A binder for this site on bacterial dihydrofolate reductase faces a mixed chemical problem. The surface is largely strands and loops, where acidic side chains lie among methionines and aromatic rings. Covering the greasy patches also means taking water away from nearby charges, which then need new partners.

Target sequence: MKSIVVAYDMERTIGRDNDIPWAGKIPADMRHFKELTEGTSVIMGRNTWDSIPEAYRPLPRRQNIVVSLTQQAFKGALAAQSLEEAFSLAEHEIMVIGGAQIYAQALPLVDRVYATEINTHTEGGDTFFPELPSAEWYVDEAEMHLPEGKNLLPYNFFTYLRHDPLES

Starting design, a helical minibinder: MSKEERKAEIIIYLLFALIMRLLKRAKERGGDSPLRRELYGLVNQLRNFRRALYRSGFHDPSSLPSFAERFARMFAKLFKKLKKKKR

In silico complex, binder last:
């Protein structure tokens, strides 16, 4: 099974000026990401790899795979020239963790989306997650979370699965 | 923040939990798409309703009673369907 792990706001914003607009505002999502991805093969684009502080990459206890057409070496990670090559290198359950171009390429190929949906608006968002049409995707599991404690914004943890094509 | 905001969030939370329990039961029965699709639709409607509340700053009180009434009617229909099929 191949999965995407993503967090986005009400307009599906995932980034602004190479940054995550809600960074540090939802620590529960950081824990959720860790719990979903530990023990898996995480696949990311070069921009996402570069956004991880050097002290924290490769992401520990996960097989890190970086997709780049030009760079062939990443310290502590495997390099792949395509998403398909990255899939072939994966030794564990596949978790695609961004960025926007990698999400767009992966979405037709994955079976599940772990989405953190944040009920906020990001002024000046410049990168987005693709739409999940309700004709193709349904919410299989949902956890609604209030802003509480160090979690400063309202959010949901949704698990999306594809509709069974025989049920159309 | 406000009493009304907190009350609305609690109601939405309880509705999410209820819909997820109904979905679990519908999945245990296997294969039936019409009931499961109705429940998926309710999740999506509830998600959109929560987003609308945050966009409006909870300043549209006329939307809360209408939404709650619609959900109560939809829930009653779905509950009857699930009880009828458990015979």
């Amino acid at each position: 099974m191949k999965s995407i792990v993503v967090a986005y706001d009400m307009e599906r914003t995932i980034g602004r000026d190479n940054d995550i607009p809600w960074a540090g505002k939802i620590p529960a999502d950081m824990r959720h990401f860790k719990e979903l991805t530990e023990g898996t093969s995480v696949i990311m684009g070069r921009n996402t790899w570069d956004s991880i502080p050097e002290a924290y990459r490769p992401l520990p206890r996960r097989q890190n795979i970086v997709v780049s057409l030009t760079q062939q070496a990443f310290k502590g990670a495997l390099a792949a020239q395509s998403l398909e090559e990255a899939f072939s290198l994966a030794e564990h359950e596949i978790m695609v963790i961004g960025g926007a171009q990698i999400y767009a390429q992966a979405l037709p190929l994955v079976d599940r989306v772990y989405a953190t949906e944040i009920n906020t608006h990001t002024e000046g968002g410049d990168t987005f997650f693709p739409e999940l049409p309700s004709a193709e995707w349904y919410v299989d599991e949902a956890e609604m979370h209030l802003p509480e404690g160090k979690n400063l914004l309202p959010y949901n943890f949704f698990t999306y699965l594809r509709h069974d094509p025989l049920e159309s | 923040m406000s009493k009304e905001e907190r009350k609305a969030e609690i109601i939405i939370y309880l509705l999410f939990a209820l819909i997820m329990r109904l979905l679990k039961r519908a999945k245990e029965r296997g294969g039936d798409s019409p009931l499961r699709r109705e429940l998926y639709g309710l999740v999506n409607q509830l998600r959109n309703f929560r987003r609308a509340l945050y966009r409006s700053g909870f300043h549209d009180p006329s939307s809360l009673p209408s939404f709650a009434e619609r959900f109560a009617r939809m829930f009653a229909k779905l509950f009857k369907k699930l009880k009828k099929k458990k015979r």

All structures and changes in binding described here were predicted by computation, and none was measured.

## Trial 1: position 51

Carrying p.Arg51Tyr, the binder was predicted to attach more firmly. In its second helix, Arg51 had touched the target's Met10 and hydrogen-bonded to that residue's backbone. Tyrosine stayed against Met10 and bonded to the target's Glu117 instead. A ring with a hydroxyl plausibly suits this half-greasy, half-acidic spot, although the whole binder also shifted. The mutation was kept.

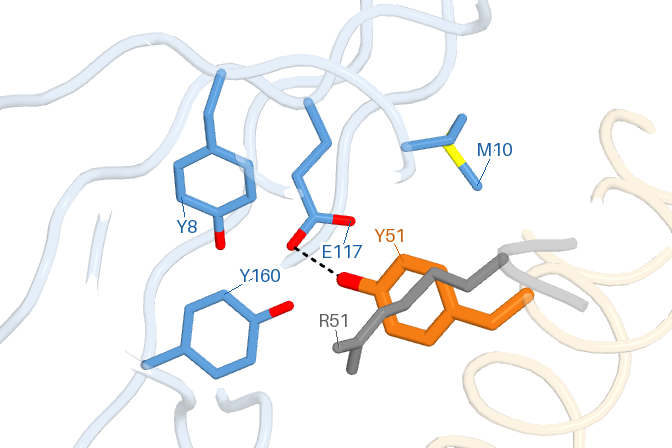
p.Arg51Tyr near target Met10, Glu117 and Tyr160, with the old binder laid onto the new pose, the old side chain gray, the new one orange and target residues blue. Dashes in these pictures mark polar contacts in a single prediction; the text counts only contacts that most of the models share.

## Trial 2: position 54

What p.Tyr54Met did to modelled binding was weaken it greatly. Both side chains, one turn further along the second helix, lay against the target's Met10 and Asn119. The unchanged partners leave the loss unexplained, though a flexible chain may fill the space less well than a flat ring.

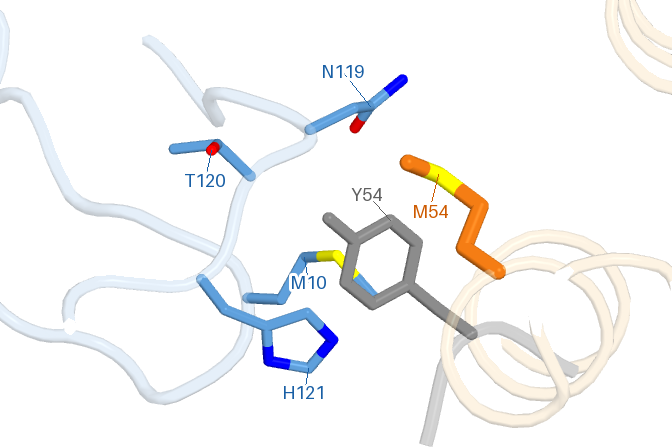
p.Tyr54Met beside target Met10, Asn119, Thr120 and His121.

## Trial 3: position 40

In the prediction, p.Tyr40Asn seemed to diminish affinity sharply. Tyr40, in the second helix, had rested on the target's Tyr138 and Pro165 and hydrogen-bonded to its Asp140. Asparagine touched Tyr138 and bonded to the backbone of Val139, but lost the other two partners as the binder moved. It was probably too short to replace tyrosine.

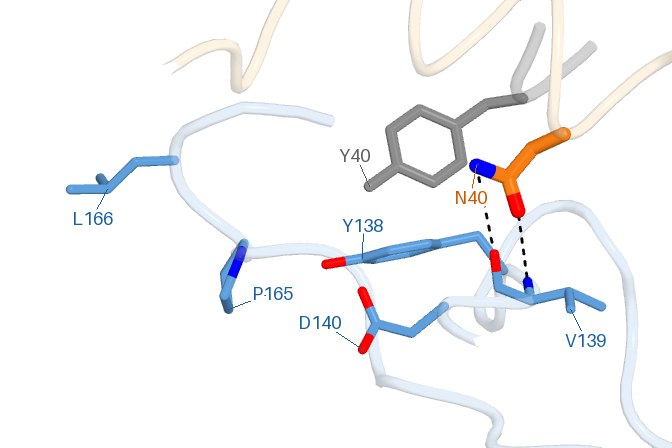
p.Tyr40Asn with target Tyr138, Val139, Asp140 and Pro165.

## Trial 4: position 23

If p.Leu23Ala were made, predicted binding would probably be severely compromised. Leu23, in the first helix, had only grazed the target's Asp140. The alanine variant could not be placed reliably on the target, so any explanation is tentative, but leucine's bulk may support the binder's own fold.

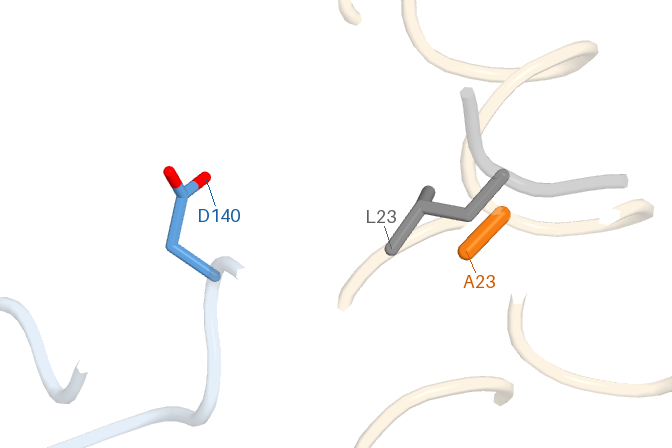
p.Leu23Ala near target Asp140.

## Trial 5: position 54

For p.Tyr54Phe, the computed verdict was a gain. Phenylalanine retained the target's Met10 and Asn119 and added Thr120. Together with the methionine result, this suggests that the position benefits from an aromatic ring and has no need of the hydroxyl. The mutation joined Tyr51 in the best design so far.

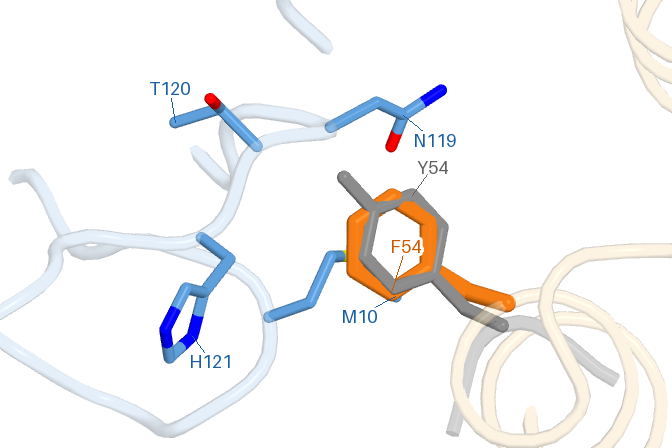
p.Tyr54Phe beside target Met10, Asn119, Thr120 and His121.

## Trial 6: position 40

Carrying p.Tyr40Asn, this newer design was expected to hold on far less firmly. Asparagine again traded the hydrogen bond with the target's Asp140 for one to the Val139 backbone. Elsewhere, the binder's Arg50 lost its salt bridge to the target's Glu117, so the damage may have spread along the helix.

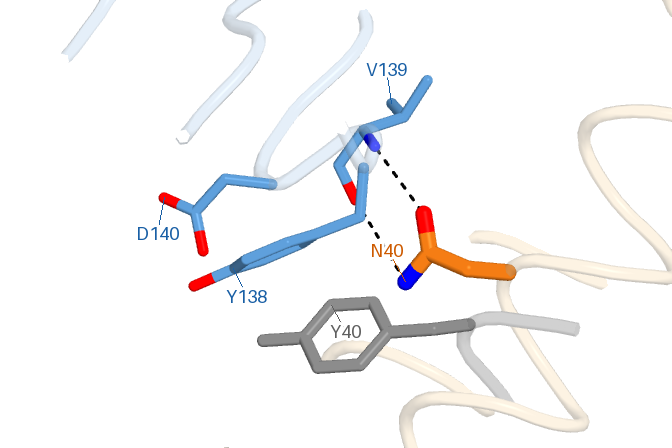
p.Tyr40Asn with target Tyr138, Val139 and Asp140.

## Trial 7: position 27

The predicted effect of p.Lys27Asn was to weaken binding drastically. From the first helix, Lys27 had formed a salt bridge with the target's Asp140 and a hydrogen bond to its backbone. Asparagine made no lasting contact, presumably because it lacks both lysine's reach and its positive charge.

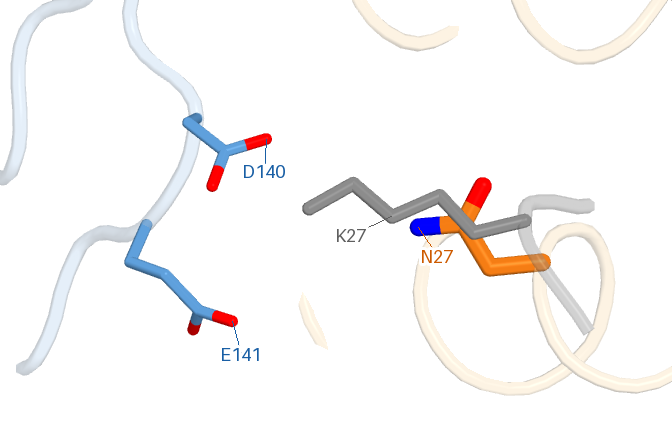
p.Lys27Asn near target Asp140 and Glu141.

## Trial 8: position 13

In the model, p.Tyr13Asn seemed to enhance affinity. Tyr13, in the first helix, had leaned on the target's Met144 and Leu146, whereas asparagine touched only Met144. The contacts do not explain why a smaller footprint helped. Asn13 was carried forward alongside Tyr51 and Phe54.

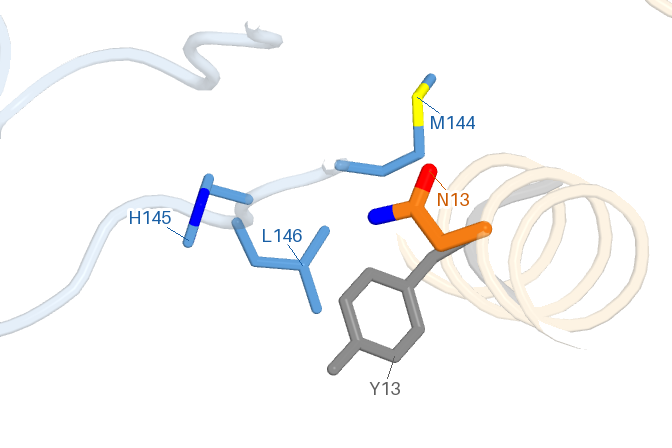
p.Tyr13Asn beside target Met144, His145 and Leu146.

## Trial 9: position 37

If p.Arg37Leu were made, predicted binding would probably be about the same. Arg37, in the second helix, had lain against the target's Glu167, while leucine merely brushed its Asp164. Despite the acidic neighbours, this positive charge appeared dispensable. With no gain from the change, arginine stayed.

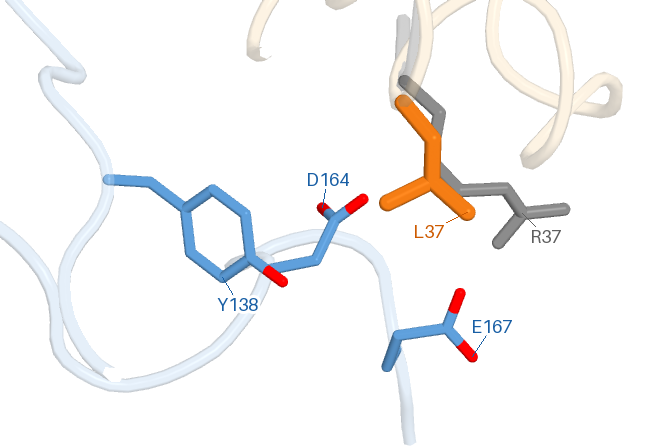
p.Arg37Leu near target Tyr138, Asp164 and Glu167.

## Trial 10: position 33

The computed verdict on p.Ser33Arg was a loss. Ser33, early in the second helix, had no stable partner on the target. Arginine reached the target's Leu166 but formed no salt bridge, and the binder's Tyr51 stopped packing against the target's Glu117. A peripheral contact may have been poor compensation for that disturbance.

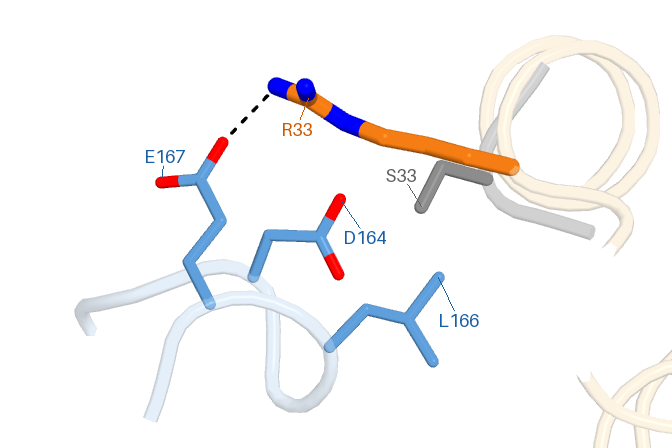
p.Ser33Arg near target Asp164, Leu166 and Glu167.

## Trial 11: position 63

With p.Ser63Lys, the binder was predicted to attach less firmly. Neither residue, in the third helix, touched the target consistently. The packing of binder Tyr51 on target Glu117 disappeared again, which hints at an indirect effect, but the contacts offer no clear cause.

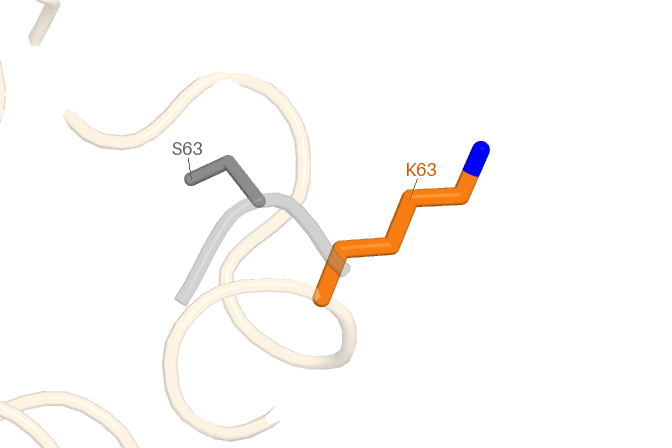
p.Ser63Lys, with the old binder laid onto the new pose and no target residue close enough to draw.

## Trial 12: position 50

What p.Arg50Tyr did to computed binding was weaken it severely. Arg50, in the second helix, had packed against the target's Met10, Met144 and Phe158, formed a salt bridge with Glu117 and hydrogen-bonded to Asn119. Tyrosine kept only Met144 and Asn119. Arginine probably fits because its long stem covers nonpolar surface while its charged tip pairs with the acid.

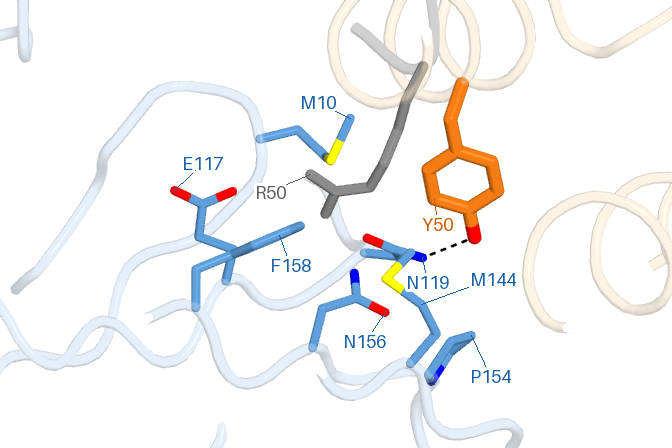
p.Arg50Tyr among target Met10, Glu117, Asn119, Met144 and Phe158.

## Trial 13: position 9

The mutation p.Glu9Val seemed to leave predicted affinity essentially intact. Glu9, in the first helix, had hydrogen-bonded to the target's Asn119 and touched its Pro154. Valine only skimmed Asn119 and Leu146. The lost bond may have been worth little, since water can readily replace such bonds at an interface's edge. Glutamate was retained.

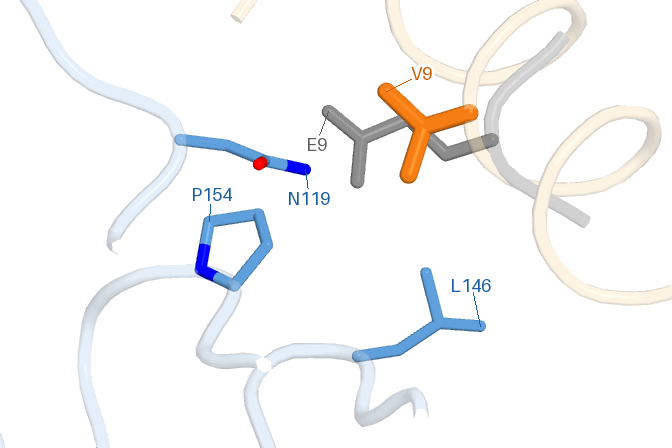
p.Glu9Val near target Asn119, Leu146 and Pro154.

## Trial 14: position 40

If p.Tyr40Asn were made in the design carrying Asn13, modelled binding would probably be compromised. Asparagine still touched the target's Tyr138 but gave up the bond to Asp140, and the binder's Tyr51 lost its hold on target Glu117. The penalty was milder than before, yet all three backgrounds pointed to the value of tyrosine's reach.

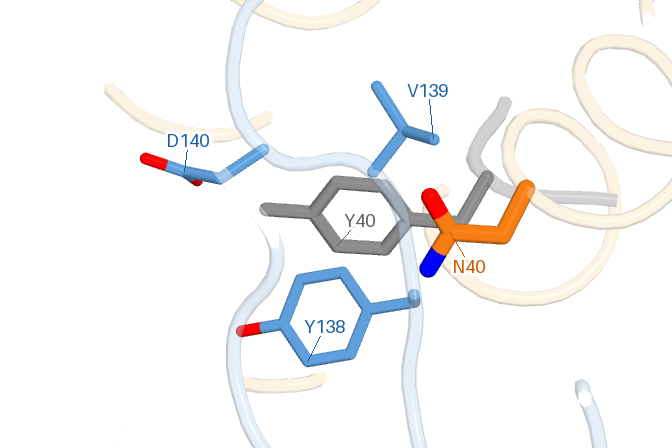
p.Tyr40Asn with target Tyr138, Val139 and Asp140.

## Trial 15: position 50

For p.Arg50Met, the predicted verdict was a heavy loss. Methionine packed against the target's Met144, Asn156 and Phe158 but could not reproduce arginine's polar bonds to Glu117 and Asn119. The binder shifted, loosening several first-helix contacts. Both replacements at this position lacked the salt bridge, suggesting that packing alone is insufficient here.

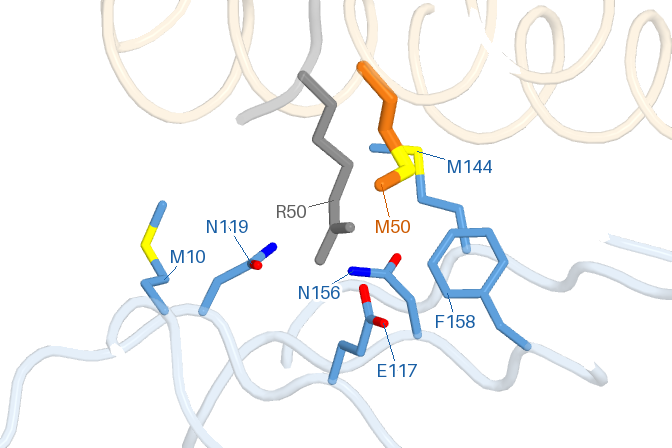
p.Arg50Met among target Glu117, Asn119, Met144, Asn156 and Phe158.

## Trial 16: position 23

Carrying p.Leu23Ile, the binder was expected to attach with about equal firmness. Leucine had lightly touched the target's Val139 and Asp140, and isoleucine brushed only Asp140. Set against the alanine result, this suggests that hydrophobic bulk matters more here than exact shape. Leucine stayed.

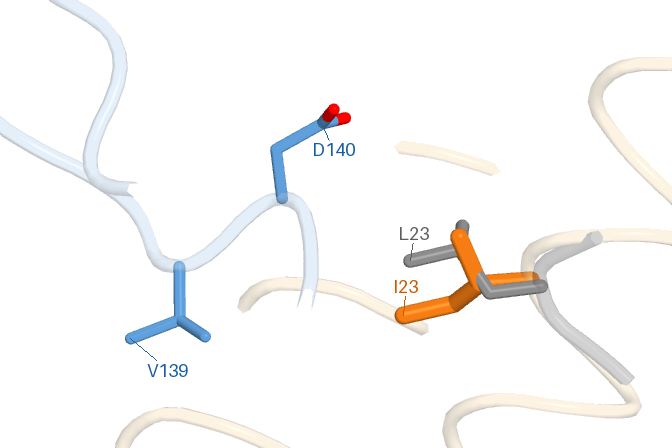
p.Leu23Ile near target Val139 and Asp140.

## What the predictions favor

The best design overall combined p.Tyr13Asn, p.Arg51Tyr and p.Tyr54Phe. It was predicted to bind far better than the starting design, and its interface was modelled with confidence.

Final sequence: MSKEERKAEIIINLLFALIMRLLKRAKERGGDSPLRRELYGLVNQLRNFRYALFRSGFHDPSSLPSFAERFARMFAKLFKKLKKKKR

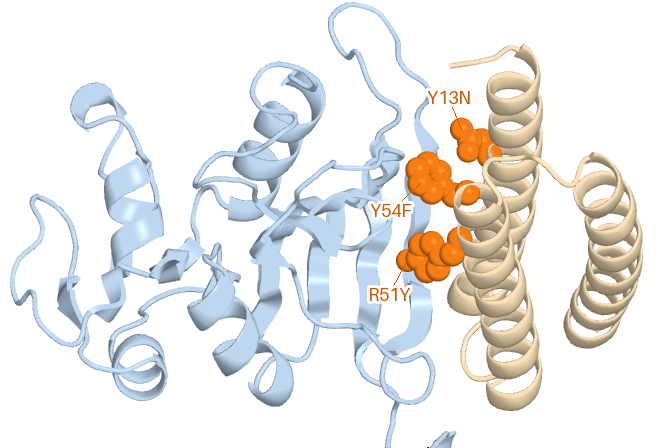
The final complex, with the target pale blue, the binder pale orange and side chains that differ from the start as orange spheres.

The predictions favor a second helix that matches the target's mixture of acidic and greasy groups. Arginine at binder position 50 and tyrosine at 51 both combined packing with a polar bond to the target's Glu117. Position 54 preferred an aromatic ring against the target's Met10 and Asn119, with phenylalanine the best of those tried. The target's Asp140 provided another anchor, met by the binder's long, positive Lys27 and the hydroxyl of its Tyr40.

Between these anchors, the binder's Phe16 and Met20 covered the target strand around Ala142, though neither was mutated. The models also favor a bulky aliphatic residue at binder position 23 and asparagine over tyrosine at 13, while positions 9 and 37 each tolerated a nonpolar replacement. They argue against removing the charge at 27 or 50, losing the ring at 40 or 54, shrinking 23 to alanine, or adding long positive side chains at 33 or 63, where the extra charge found no acidic partner.